Student: The target is a Clostridium GTP cyclohydrolase 1 type 2, possibly a single domain of it: MNYTKVKFEIYLPFDFVEKLREGINRTGALTVGKYDNCISITEVSGYYRPLKGSDPYLGKANSLSIQKEAKMEFTCSKDLALEVINVIKNIHPYEEPVYNIIPVIN

The starting binder is a nanobody, numbered sequentially rather than by an antibody scheme: EVQLVESGGGLVQAGESLRLSCAASGSNGTFNRQGWYRQPPGKQREGVAAIFSNGKTEYAESVKGRFAISKANAKNTVYLQMNSLRPEDTAVYYCKVILRSRGYWGQGTQVTVSS

Predicted structure:
Amino acid sequence: MNYTKVKFEIYLPFDFVEKLREGINRTGALTVGKYDNCISITEVSGYYRPLKGSDPYLGKANSLSIQKEAKMEFTCSKDLALEVINVIKNIHPYEEPVYNIIPVIN
Amino acid sequence: EVQLVESGGGLVQAGESLRLSCAASGSNGTFNRQGWYRQPPGKQREGVAAIFSNGKTEYAESVKGRFAISKANAKNTVYLQMNSLRPEDTAVYYCKVILRSRGYWGQGTQVTVSS
Repeated sequence: MNYTKVKFEIYLPFDFVEKLREGINRTGALTVGKYDNCISITEVSGYYRPLKGSDPYLGKANSLSIQKEAKMEFTCSKDLALEVINVIKNIHPYEEPVYNIIPVIN
Repeated sequence: EVQLVESGGGLVQAGESLRLSCAASGSNGTFNRQGWYRQPPGKQREGVAAIFSNGKTEYAESVKGRFAISKANAKNTVYLQMNSLRPEDTAVYYCKVILRSRGYWGQGTQVTVSS
């Protein structure tokens, strides 16, 4: 099955939403018709437990943590995906940022 | 390859101050995050302070009001000002930086606070 577009789902601190939006917008990935900066933001509760051998920054190993984060979503041409990934790497504050890239049929 | 060198550790008495420095080499970019961890004797390494690319700072509760993190981007250096030191602050202090989703650690510097 062929696809020409992908959906990004990016999880990040709210303090970085504007910086990341601006960076991704410069790639052209957020353009829909005659509008740009086209994203959706959802507040989520992120659950995680740092395991033994991890280096949790301000959490405790082996304790369940719940953090509010932003989920940023948009669809773009698959040809822009690598450029968007590079922007995420340049801007996202986490060592292992969580994001998904999902083929879409539309 | 990013390499980090901590300095400024030593032996001090309770109530005194120290300033740690962490200089990075081998990087051409602005760090996503820079921070300090410490490992007290016989305990797990714990986070102390972080500074993010947008200037936001975060601190462990045990050091709020006493420690201050700052950075000098032109020197690729992050600092930790440690005031009102207590014996419980005794630890090996490590710097850690995040560059393009990768973490890098320094070798650590010993801080010993005697009563």

Where do they meet?

Tutor: The site combines helical target residues, including D15, F16 and K89, with loops spanning D55 to A61 and H92 to P97. The binder's CDR2 faces the D15 side, CDR3 lies near K89 and E95, and its framework meets the D55 loop. All structures and binding changes here come from computer prediction, not measurement. Each variant is built on the best design so far, the reference, and compared with it.

Student: What's the predicted binding outcome of G29S/K56R?

Tutor: An improvement, so this becomes the reference. Binder position 29, in CDR1, has no steady contact either way. In CDR2, R56 keeps lysine's salt bridge to target D15 and adds packing against it, while binder N54 gains a hydrogen bond to D15. Arginine's broad, charged tip plausibly suits that carboxylate, though the edits aren't separated.

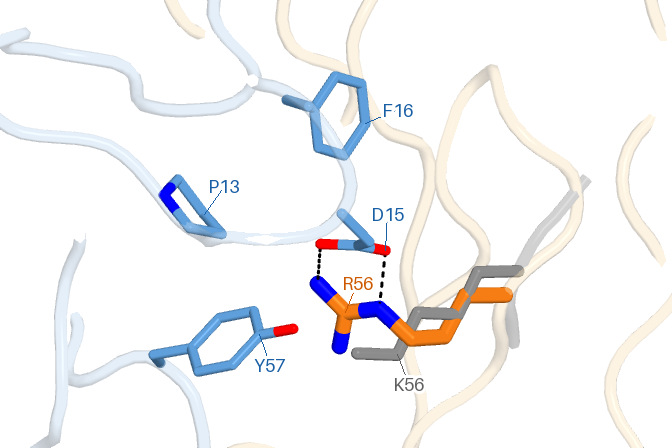
K56R near target P13, D15, F16 and Y57, with the old side chain gray, the new one orange and target residues blue. These views use one predicted model apiece and draw its polar contacts as dashes; the discussion ignores those that don't recur across predictions.

Student: Which direction does the modelled affinity move with N54R/R56E/E58K?

Tutor: Sharply downward, with no reliable pose. In the reference, these CDR2 residues hold target D15, F16, Y57 and L58. An acid at binder position 56 could repel D15, but all three edits alter charge, so the cause is unresolved.

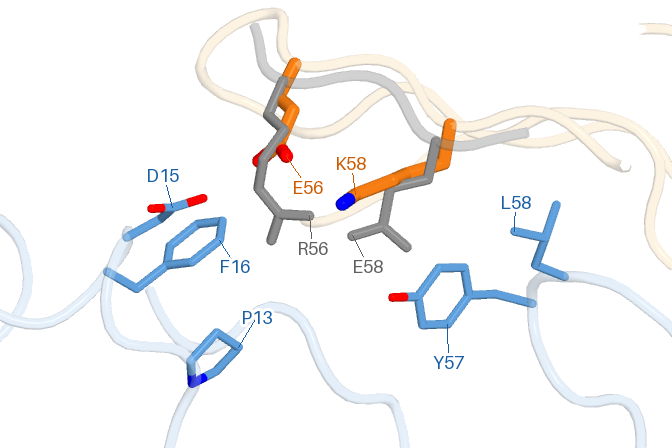
R56E and E58K with target P13, D15, F16, Y57 and L58.

Student: Would F52Y/R56M be a stronger or a weaker candidate for binding?

Tutor: Weaker, by prediction. Binder F52 lies against target F16, Y57 and P93, and tyrosine loses the Y57 contact. Methionine still touches target D15 but cannot form a salt bridge, and binder N54's hydrogen bond there goes too. Either edit could be responsible.

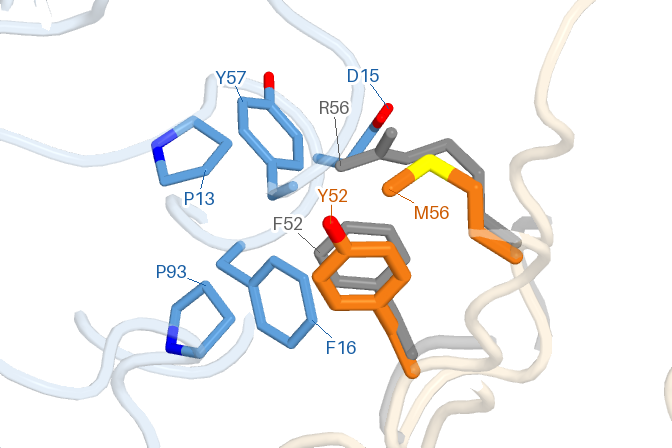
F52Y and R56M beside target P13, D15, F16, Y57 and P93.

Student: What's the computed outcome of N32S/F52P/G103V?

Tutor: A large reduction, and the binder cannot be placed with confidence. Its N32, in CDR1, normally hydrogen-bonds to the target backbone at K89, N90 and H92, while G103, in CDR3, bonds through its backbone to target E95. Serine has less reach, proline removes the ring at 52, and valine restricts the backbone. Any could matter.

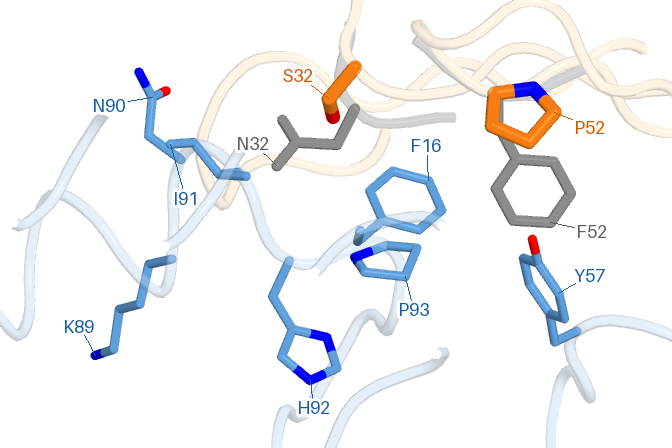
N32S and F52P with target F16, Y57 and K89 through P93.

Student: Which way does predicted affinity go with G103Q alone?

Tutor: Downward. The backbone hydrogen bond to target E95 disappears, leaving glutamine only grazing it, and binder S101 comes off target P97. Glycine's small size or flexibility probably lets CDR3 settle close enough to bond.

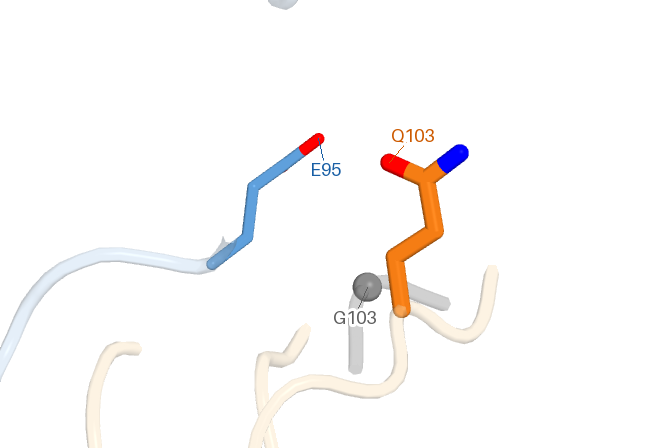
G103Q next to target E95.

Student: Would N54T make a stronger or a weaker candidate?

Tutor: Stronger, the prediction suggests, and it becomes the reference. Threonine keeps the hydrogen bond to target D15 and the contact with F16, and now packs against D15 as well. A hydroxyl beside a methyl group seems well matched to an acid beside an aromatic ring.

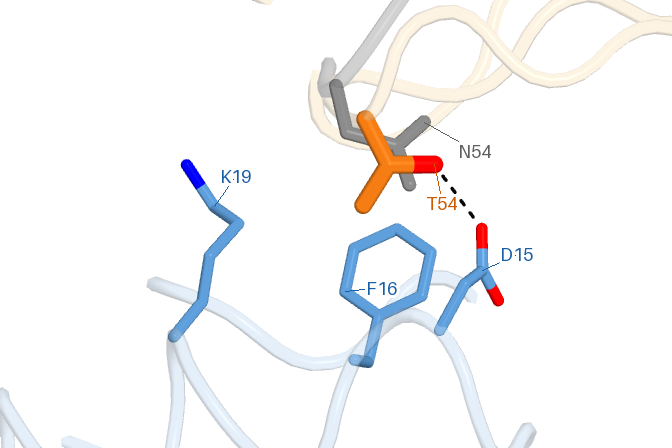
N54T with target D15, F16 and K19.

Student: What's the modelled binding outcome of Y59E/S101E/R102T?

Tutor: An improvement, and all three edits carry forward. In CDR3, E101 keeps serine's contact with target P97 and also reaches target K89. Binder positions 59 and 102 only brush target L58 and E95, before and after. A more negative CDR3 may suit the nearby lysine, but no salt bridge to it appears, and no edit can claim the gain alone.

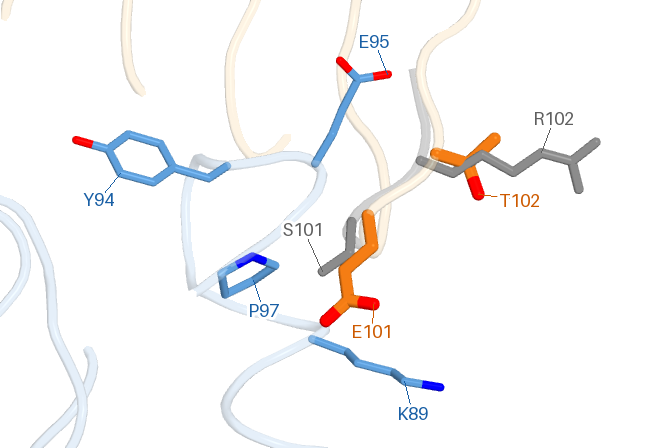
S101E and R102T near target K89, Y94, E95 and P97.

Student: Which direction does expected affinity move with R56K/E58L/E101M?

Tutor: Far downward. Lysine keeps the salt bridge to target D15, but binder T54 loses its hold on that residue. Leucine still packs against target Y57 and L58, without glutamate's hydrogen bond to Y57. Methionine adds contact with target Y99, which apparently doesn't offset the polar losses.

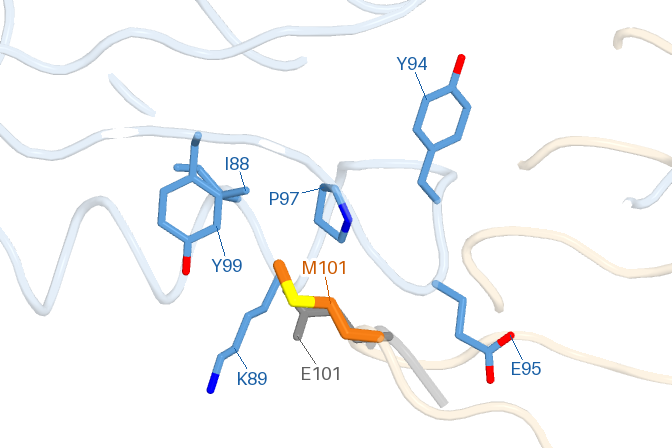
E101M among target I88, K89, Y94, E95, P97 and Y99.

Student: Is R56K/R100L/G103S a stronger or a weaker candidate?

Tutor: Much weaker in the prediction, which finds no dependable pose. Binder R100, in CDR3, hydrogen-bonds to target N86 and N90, something leucine's side chain cannot do. The variant also gives up arginine at 56 and glycine at 103, so the blame can't be assigned.

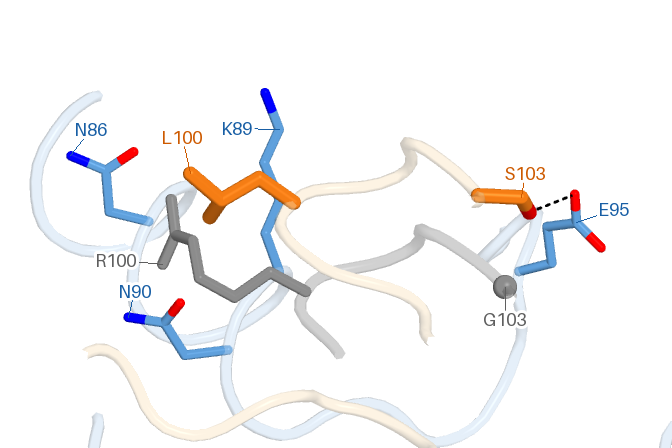
R100L and G103S with target N86, K89, N90 and E95.

Student: What's the predicted outcome of reverting with T54N?

Tutor: A large reduction. Asparagine hydrogen-bonds to target D15, now including its backbone, and still touches F16, but the packing against D15 is lost. Binder N32 also stops packing on target H92. Threonine's close fit seems to count for more than added hydrogen bonding, though these modest changes hardly explain so large a drop.

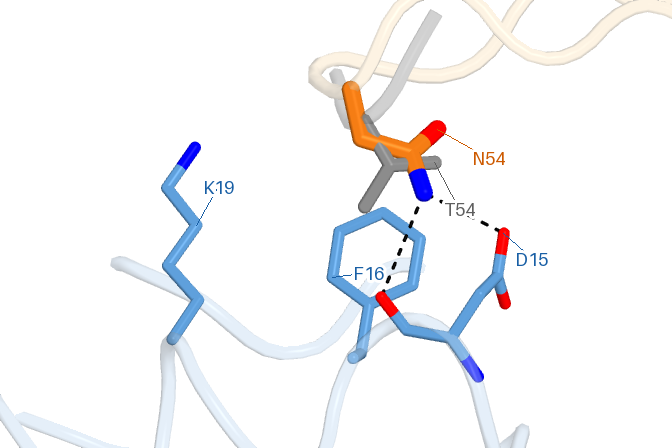
T54N beside target D15, F16 and K19.

Student: Where does computed affinity move with R56S?

Tutor: Steeply downward. Serine is short and uncharged, so the salt bridge and packing with target D15 give way to a faint touch. Binder T54 loses D15 too, suggesting that arginine helps hold its neighbour in place. A new hydrogen bond from binder S53 to target K19 doesn't compensate.

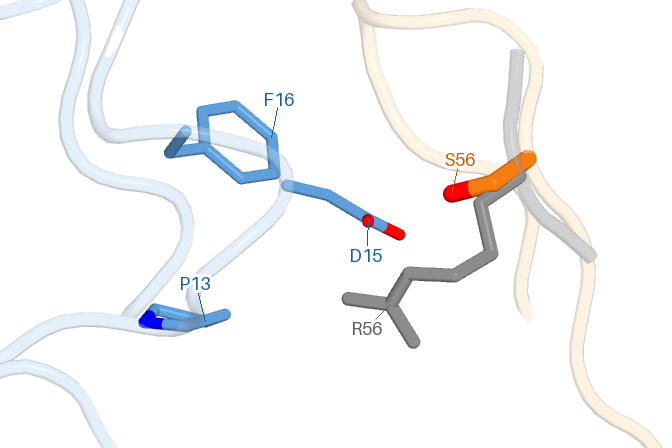
R56S near target P13, D15 and F16.

Student: Would I98L be stronger or weaker?

Tutor: Neither; it is predicted to be about equivalent, so the reference keeps isoleucine. This CDR3 residue rests against target E95, and leucine extends to P93 and Y94. Salt bridges form from binder R33 to target E95 and binder E101 to target K89, but binder E58 lets go of target Y57. Gains and losses may cancel.

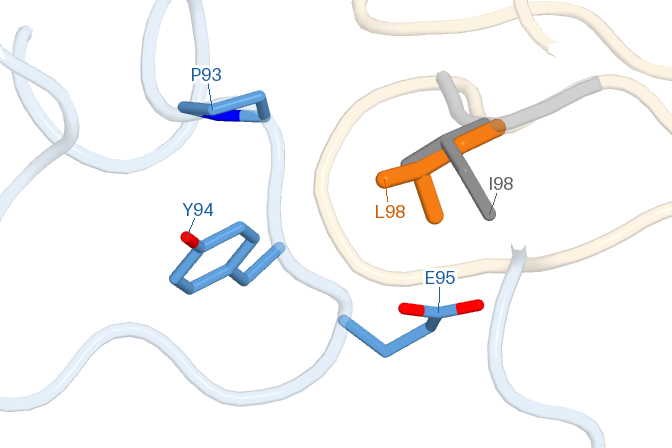
I98L with target P93, Y94 and E95.

Student: What's the expected binding outcome of T54N/R56K/E101S?

Tutor: A large reduction. These edits restore starting residues. Binder position 54 loses target D15, position 56 keeps its salt bridge but not its packing, and position 101 no longer reaches target K89. T54N is costly even alone, so the others' shares are unclear.

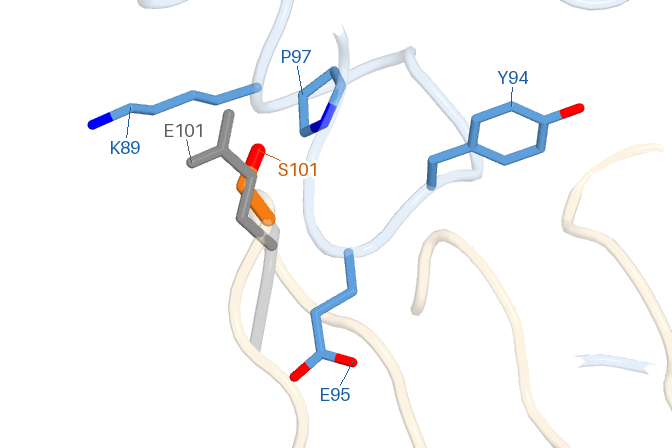
E101S near target K89, Y94, E95 and P97.

Student: Which direction does modelled affinity take with R56F/E101H?

Tutor: Far downward, without a trustworthy pose. Phenylalanine cannot replace the salt bridge to target D15, and histidine removes the negative charge beside target K89. The former would fit the R56S result, but either could contribute.

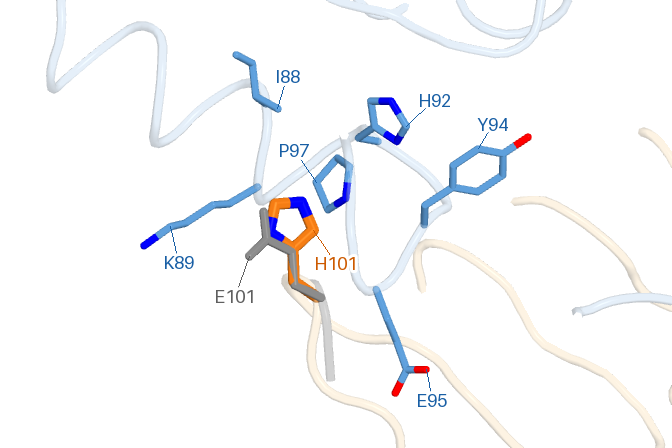
E101H with target I88, K89, H92, Y94, E95 and P97.

Student: Would A50W/E59K/T102R be a stronger or a weaker candidate?

Tutor: Much weaker, as modelled. In CDR2, alanine touches target Y57, and tryptophan adds a hydrogen bond to its backbone and contact with L58. However, the binder's framework Y37 and Q44 lose their packing on target Y57 and K60. Binder positions 59 and 102 remain peripheral. Bulk may disturb the target loop's fit, or the added positive charge may hurt.

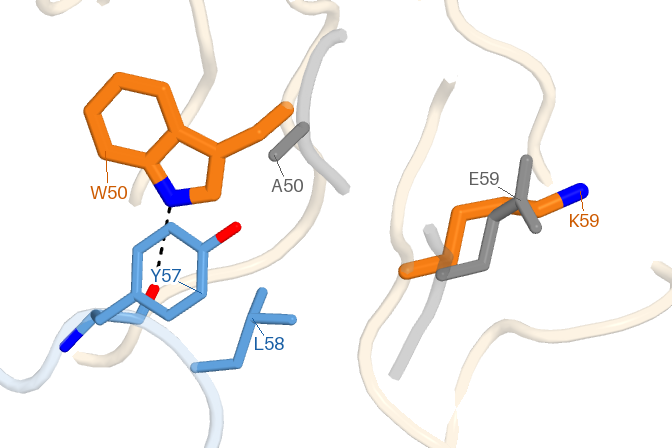
A50W and E59K beside target Y57 and L58.

Student: What's the predicted outcome of R33F/E58W?

Tutor: A large reduction, with the placement left uncertain. Binder R33, in CDR1, lies against target Y57 and hydrogen-bonds to the backbone of target P93, while binder E58 bonds to Y57. Aromatic replacements probably can't reproduce that polar arrangement.

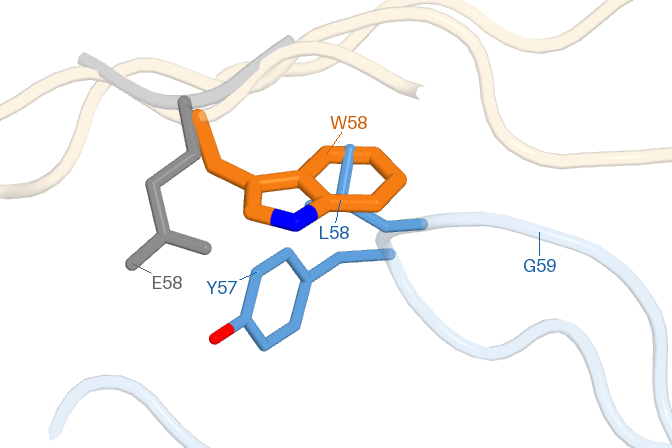
E58W overlaid on the reference pose, with target Y57, L58 and G59.

Student: And which way does computed affinity move with R33K alone?

Tutor: Sharply downward, again with no convincing pose. Lysine preserves the charge, so charge alone seems insufficient. Arginine's flat guanidinium group may be what lets one side chain both pack on target Y57 and bond to target P93.

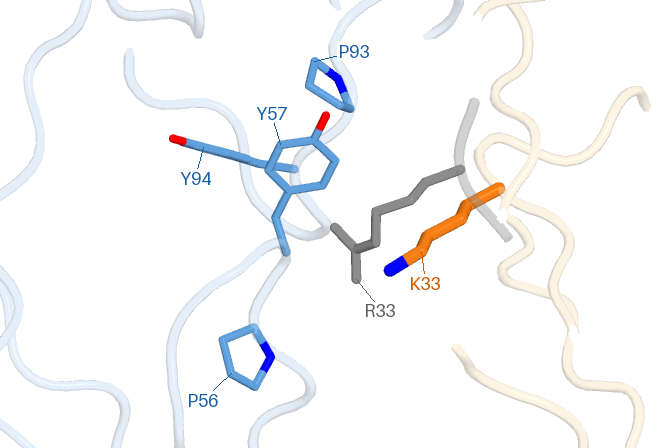
R33K among target P56, Y57, P93 and Y94.

Student: Is T102V a stronger or a weaker candidate?

Tutor: Weaker, the prediction indicates. Valine swaps threonine's hydroxyl for a methyl group, and both merely skim target E95. Binder Q44 loses target K60 elsewhere, but the local contacts don't explain the result.

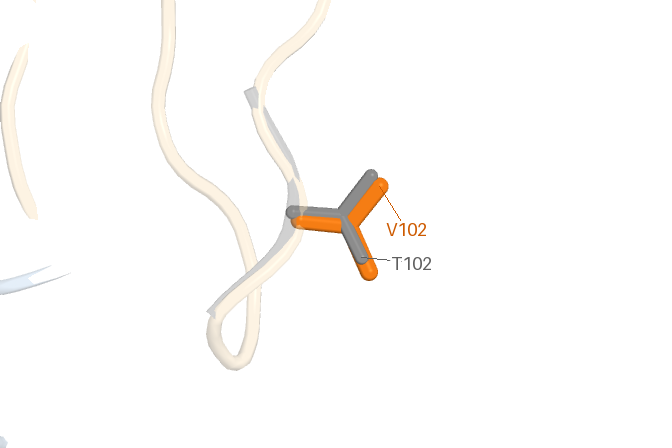
T102V, with no target residue close enough to be drawn.

Student: Which design comes out best overall?

Tutor: The one carrying G29S/N54T/K56R/Y59E/S101E/R102T, predicted to bind far better than the start, with a confidently modelled interface: EVQLVESGGGLVQAGESLRLSCAASGSNSTFNRQGWYRQPPGKQREGVAAIFSTGRTEEAESVKGRFAISKANAKNTVYLQMNSLRPEDTAVYYCKVILRETGYWGQGTQVTVSS

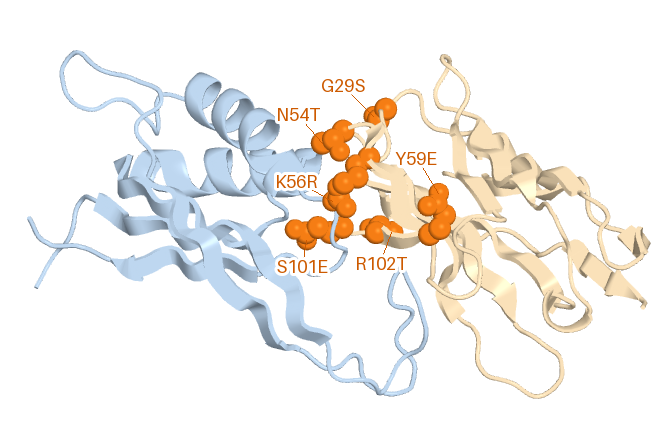
The final complex, with the target pale blue, the binder pale orange and side chains that differ from the start as orange spheres.

Student: So what does this target want from a binder?

Tutor: The predictions favor threonine at binder position 54 and arginine at 56, gripping target D15 together, and arginine at 33, spanning target Y57 and P93. They also favor glycine at 103 for its backbone bond to target E95, and threonine over valine at 102. Position 98 accepts isoleucine or leucine.

With evidence only from combined edits, they favor binder F52 against the target's ring-rich patch, small A50 and polar E58 beside target Y57, and N32, R100 and E101 around target K89 and N90. Binder R45 and K96 form salt bridges to target D55 and E95, but are untested.

The predictions argue against lysine at 33, asparagine at 54, losing arginine at 56 and adding a side chain at 103. Extra hydrophobic contact also looks like a poor trade wherever it comes at the cost of these polar anchors.